# Editing a nanobody against a Bacillales glutaredoxin

A phenylalanine projects from a helix of this Bacillales glutaredoxin, offering its aromatic ring to a binder. Nearby, another helix presents leucines and an isoleucine flanked by aspartates. The binder is a nanobody, numbered sequentially along its chain rather than by an antibody scheme. All structures and binding outcomes here are computer predictions, not measurements.

Target sequence: MQQVVFYTREKCQLCEDAKQILNLLQDDYLFEVVEKDIESSDEWTEKYGLMIPVIEIDGEIVQYGQIDPFTVSKRLQQKS

Starting nanobody: EVQLVESGGGLVQAGGSLRLSCVASGIILSKLMAAWYRQPPGNERDWVATILKGVPFYADSVKGRFTVSRDNAKNTLYLQMNSLEPEDTATYYCWDNGAQIWGQGTLVTVSS

Initially, the nanobody's Met33, Tyr37 and Trp95 surround that phenylalanine, the target's Phe70. From CDR2, Leu52, Val55 and Phe57 cover the patch around target Leu24, while Lys53 pairs with target Asp27 and Asp28. Each mutant is compared with the baseline, the best design up to that point.

## 1. Lys53 and Phe57 to histidine

Changing lysine 53 to histidine and phenylalanine 57 to histidine, both in CDR2, gives a mutant that ranks far worse, with no reliable binding geometry. Lys53 forms salt bridges with target Asp27 and Asp28, and Phe57 lies against target Gln20, Ile21 and Leu24. Histidine is mostly uncharged and fairly polar, so it may replace neither well. The two effects cannot be separated, and both edits are dropped.

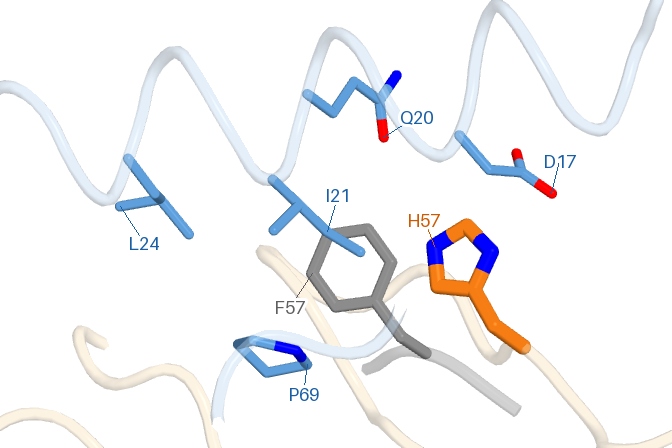
Phenylalanine 57 to histidine near target Gln20, Ile21 and Leu24, with the old side chain gray, the new one orange and target residues blue. Only one of the repeated predictions is pictured each time, with dashes for its possible hydrogen bonds; the text follows the consensus of the predictions, so the two can differ.

## 2. Phe57 to tyrosine

The edit phenylalanine 57 to tyrosine scores far below the baseline, and the model cannot place the mutant with confidence. Tyrosine adds only a hydroxyl to the ring that covers target Ile21 and Leu24. That group may lack room or a hydrogen-bonding partner. Phe57 stays.

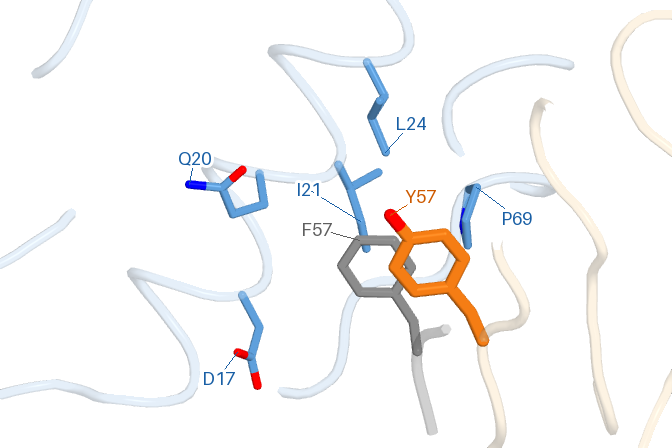
Phenylalanine 57 to tyrosine, with target Asp17, Gln20, Ile21, Leu24 and Pro69.

## 3. Lys53 to alanine

With lysine 53 to alanine, the mutant comes out behind in the prediction. Alanine still touches target Leu24 but cannot form the salt bridges to Asp27 and Asp28. Losing a positive charge at this acidic end of the helix is the likely cost, and lysine is retained.

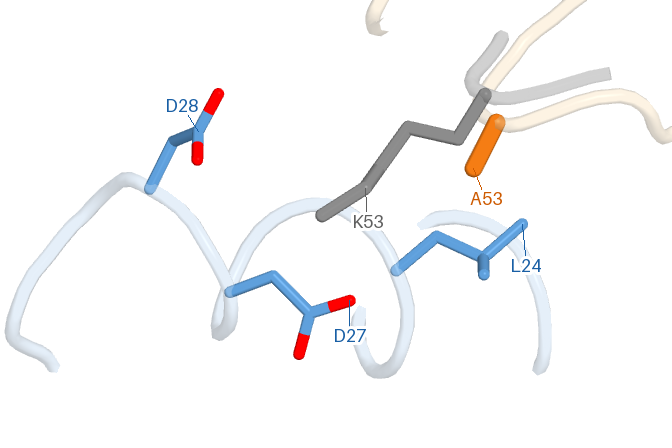
Lysine 53 to alanine, beside target Leu24, Asp27 and Asp28.

## 4. Ala59 to histidine

The CDR2 edit alanine 59 to histidine is predicted to improve binding greatly. Alanine only grazes target Gln66, whereas histidine rests against it, and the nanobody's Trp47 gives up its own contact there. The larger, polar ring plausibly fills space beside this loop glutamine. This mutant becomes the baseline.

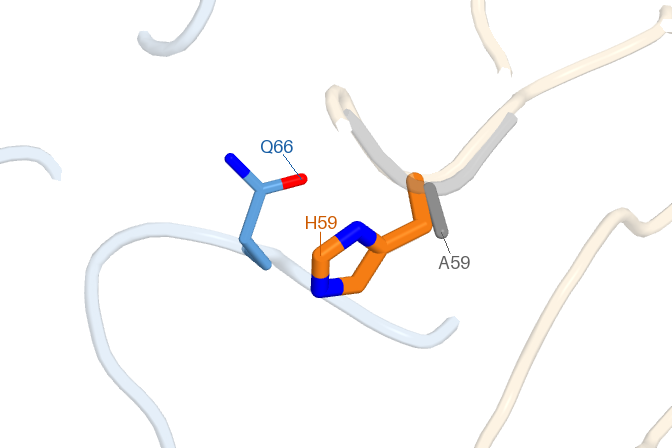
Alanine 59 to histidine, next to target Gln66.

## 5. Phe57 to serine

Changing phenylalanine 57 to serine leaves the mutant far behind in the prediction, its placement uncertain. In the current baseline, the ring spans target Asp17, Gln20, Ile21 and Leu24. Small, polar serine would presumably leave much of that surface uncovered, and the edit is discarded.

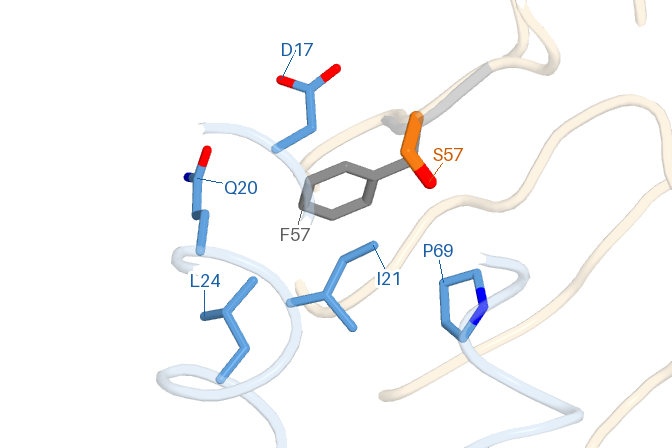
Phenylalanine 57 to serine, overlaid on the baseline's pose, with target Asp17, Gln20, Ile21, Leu24 and Pro69.

## 6. Asn97 to arginine

In CDR3, asparagine 97 to arginine ranks about level with the baseline. Asparagine brushes target Gln77, while the longer arginine reaches a hydrogen bond with target Tyr29. A bond at the rim of an interface competes with water, which may explain the lack of gain. The baseline keeps Asn97.

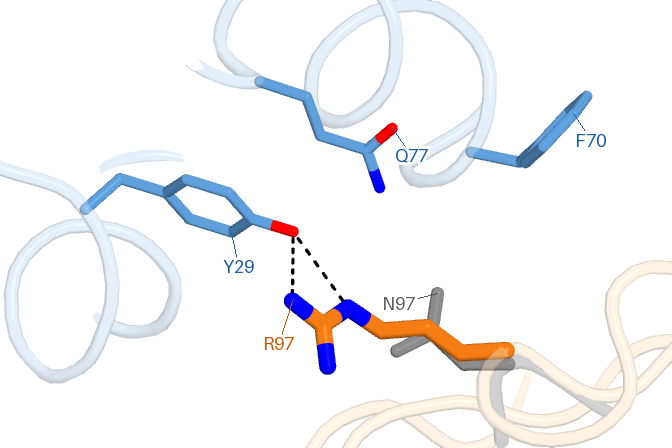
Asparagine 97 to arginine, among target Tyr29, Phe70 and Gln77.

## 7. Val55 to lysine

The CDR2 edit valine 55 to lysine makes little difference to predicted binding. Lysine preserves valine's contact with target Leu24 and adds a hydrogen bond to Gln20. Its hydrocarbon stem can apparently stand in for valine, but the new bond brings no net advantage, so Val55 remains.

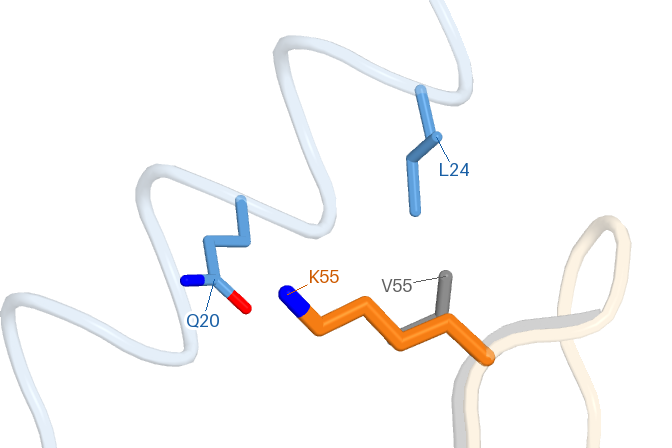
Valine 55 to lysine, with target Gln20 and Leu24.

## 8. Leu52 to tyrosine, Phe57 to leucine

Together, leucine 52 to tyrosine and phenylalanine 57 to leucine score far below the baseline. Leu52 nestles among target Ile21, Leu24, Leu25 and Pro69. Tyrosine keeps the leucines and hydrogen-bonds to target Asp28, but loses Ile21 and Pro69. Leu57 holds Ile21 and Leu24 and gains Pro69, while leaving Asp17 and Gln20.

Elsewhere, the nanobody's Tyr37 loses its hydrogen bond to target Asp68, and its Asp60 approaches the like charge of target Asp17. These distant changes suggest that the whole binder shifts. Neither edit is kept.

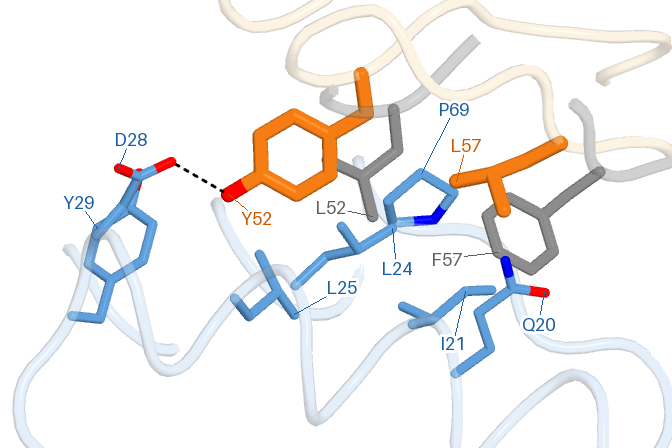
Leucine 52 to tyrosine and phenylalanine 57 to leucine, with target Gln20, Ile21, Leu24, Leu25, Asp28, Tyr29 and Pro69.

## 9. Asn97 to isoleucine

The mutant carrying asparagine 97 to isoleucine scores about the same as the baseline. A glancing contact with target Gln77 gives way to equally light ones with Tyr29 and Ser73, and the nanobody's Asp60 meets target Leu14. Isoleucine seems to bury too little surface to matter, and the baseline is unchanged.

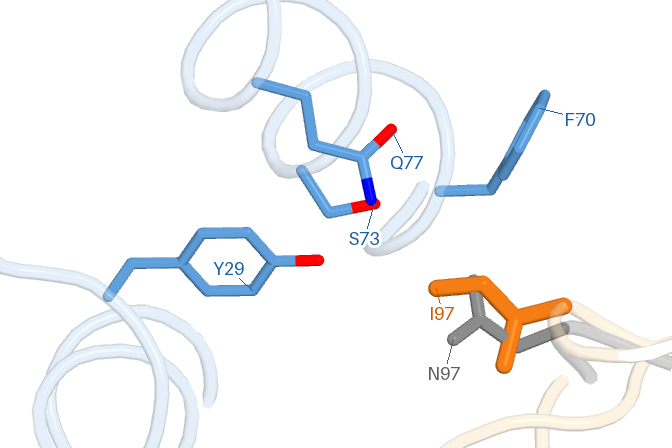
Asparagine 97 to isoleucine, near target Tyr29, Phe70, Ser73 and Gln77.

## 10. Trp95 to phenylalanine

Changing tryptophan 95 to phenylalanine in CDR3 yields a mutant that ranks better. Both rings lie against target Phe70, so the contacts do not explain the gain, although the smaller ring may fit more comfortably. Phe95 joins His59 in the baseline.

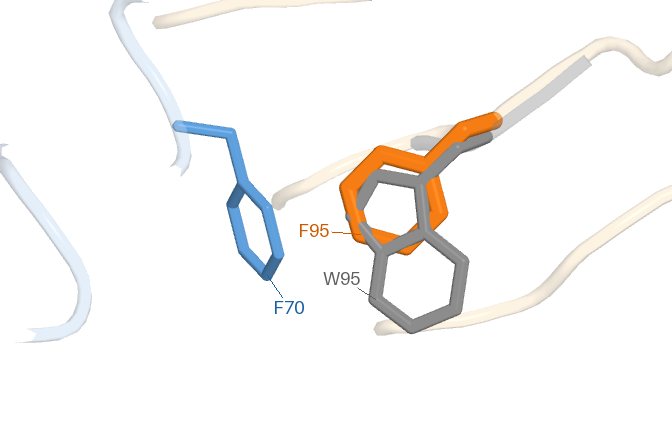
Tryptophan 95 to phenylalanine, beside target Phe70.

## 11. Lys53 to leucine, Phe57 to glutamate

The pair lysine 53 to leucine and phenylalanine 57 to glutamate is predicted to impair binding severely, and no dependable complex emerges. Leucine cannot form lysine's salt bridges with target Asp27 and Asp28. Glutamate would bring a negative charge to target Ile21 and Leu24, close to acidic Asp17. Either could contribute, and both are dropped.

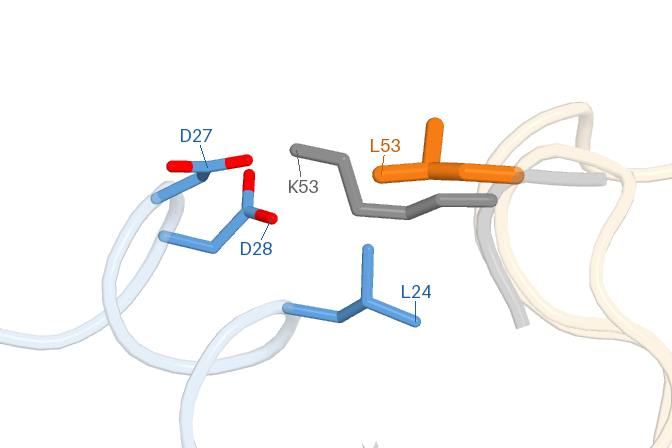
Lysine 53 to leucine, overlaid on the baseline's pose, with target Leu24, Asp27 and Asp28.

## 12. Phe57 to leucine

On its own, phenylalanine 57 to leucine scores below the baseline. Leucine retains target Ile21 but no longer reaches Asp17, Gln20 or Leu24, and new contacts from the nanobody's Leu32 and Lys53 do not compensate. A nonpolar side chain appears sufficient to keep a defined pose, while the broad ring covers more of the helix. Phe57 is retained.

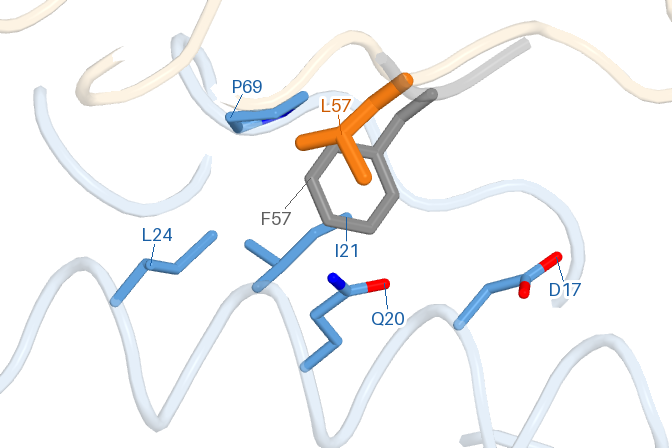
Phenylalanine 57 to leucine, with target Asp17, Gln20, Ile21, Leu24 and Pro69.

## 13. Lys53 to tryptophan

The edit lysine 53 to tryptophan ranks worse than the baseline. Tryptophan lies against target Leu24 and Asp28 and hydrogen-bonds to the latter, but the salt bridges are gone. Since small alanine and bulky tryptophan both fall short, charge probably matters more than size here. Lys53 stays.

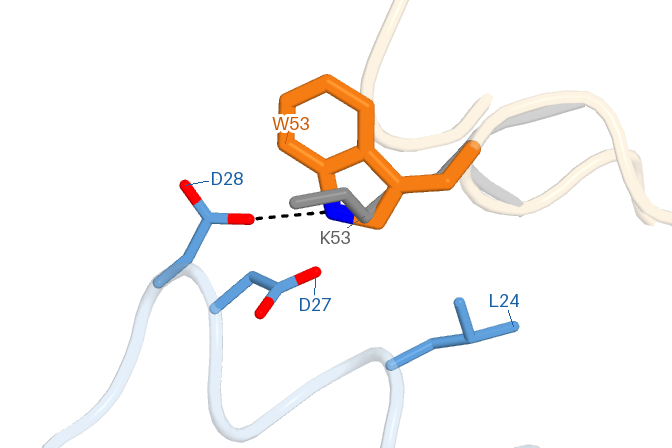
Lysine 53 to tryptophan, beside target Leu24, Asp27 and Asp28.

## 14. Leu52 and Phe57 to tyrosine

Combining leucine 52 to tyrosine with phenylalanine 57 to tyrosine puts the mutant far behind in the prediction, without a trustworthy pose. Both edits bring hydroxyl-bearing rings to the nonpolar patch at target Ile21 and Leu24. Tyr57 alone had a similar effect in mutant 2, so this says little about Tyr52. Neither is carried forward.

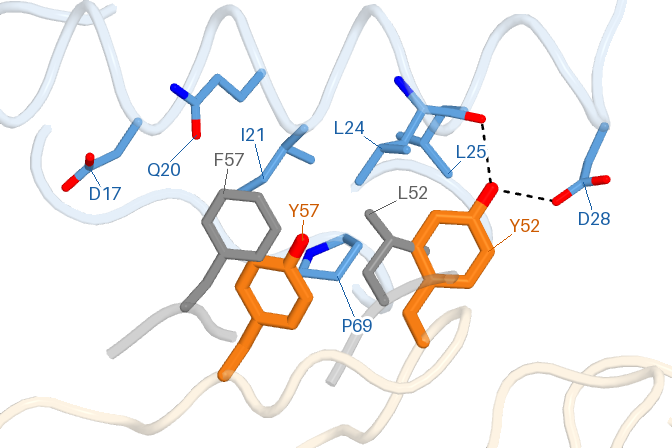
Leucine 52 to tyrosine and phenylalanine 57 to tyrosine, with target Asp17, Gln20, Ile21, Leu24, Leu25, Asp28 and Pro69.

## 15. Ala34 to valine, Asn97 to arginine

With alanine 34 to valine in CDR1 and asparagine 97 to arginine in CDR3, the mutant scores above the baseline. Neither residue at position 34 makes a lasting target contact. Asn97 now only skims target Phe70, whereas arginine lies against it and hydrogen-bonds to Ser73. The nanobody's Leu32 also gains target Tyr29.

Arginine alone made no clear difference in mutant 6, when position 95 was still tryptophan. The gain could therefore reflect valine acting indirectly, arginine in its new surroundings, or both. The two edits enter the baseline together.

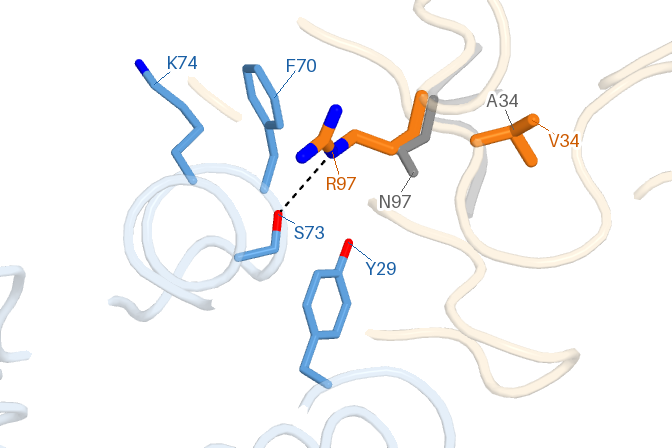
Asparagine 97 to arginine and alanine 34 to valine, with target Tyr29, Phe70, Ser73 and Lys74.

## 16. Leu52 to phenylalanine

The edit leucine 52 to phenylalanine ranks far worse. The ring keeps target Leu24, Leu25 and Pro69 but loses Ile21. As in mutant 8, the nanobody's Tyr37 parts from target Asp68, and fresh hydrogen bonds from Lys53 and Arg97 do not offset the losses. An aromatic ring may be too bulky to settle where leucine does. Leu52 stays.

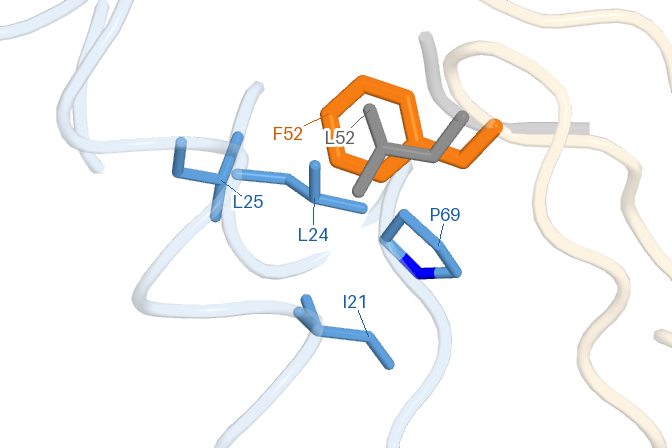
Leucine 52 to phenylalanine, among target Ile21, Leu24, Leu25 and Pro69.

## What the target wants from a binder

The best design overall is mutant 15, which carries Val34, His59, Phe95 and Arg97. It ranks far better than the starting nanobody, and its interface is predicted with confidence.

Final nanobody: EVQLVESGGGLVQAGGSLRLSCVASGIILSKLMVAWYRQPPGNERDWVATILKGVPFYHDSVKGRFTVSRDNAKNTLYLQMNSLEPEDTATYYCFDRGAQIWGQGTLVTVSS

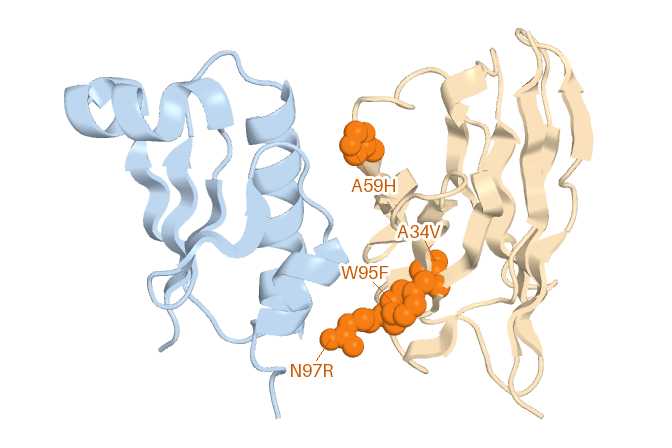
The final complex, with the target pale blue, the nanobody pale orange and side chains that differ from the start as orange spheres.

The predictions favor closely fitted nonpolar side chains over target Ile21, Leu24, Leu25 and Pro69: leucine at binder position 52 and phenylalanine at 57. They also favor lysine's positive charge at 53, facing target Asp27 and Asp28. Histidine at 59, against target Gln66, gives the largest predicted gain. Beside target Phe70, phenylalanine at 95 is preferred to tryptophan, and arginine at 97 helps only as part of a pair with Val34 among the mutants tried.

The binder's Met33, Tyr37, Trp47 and Thr50 line the target loop and helix from Ile67 to Phe70, and Lys63 pairs with target Asp17, though none is tested by an edit. Positions 55 and 97 tolerate change, but an added hydrogen bond alone brings no predicted gain at either. The predictions argue against aromatic rings at 52, neutral residues at 53, and smaller or more polar side chains at 57, even one as similar as tyrosine.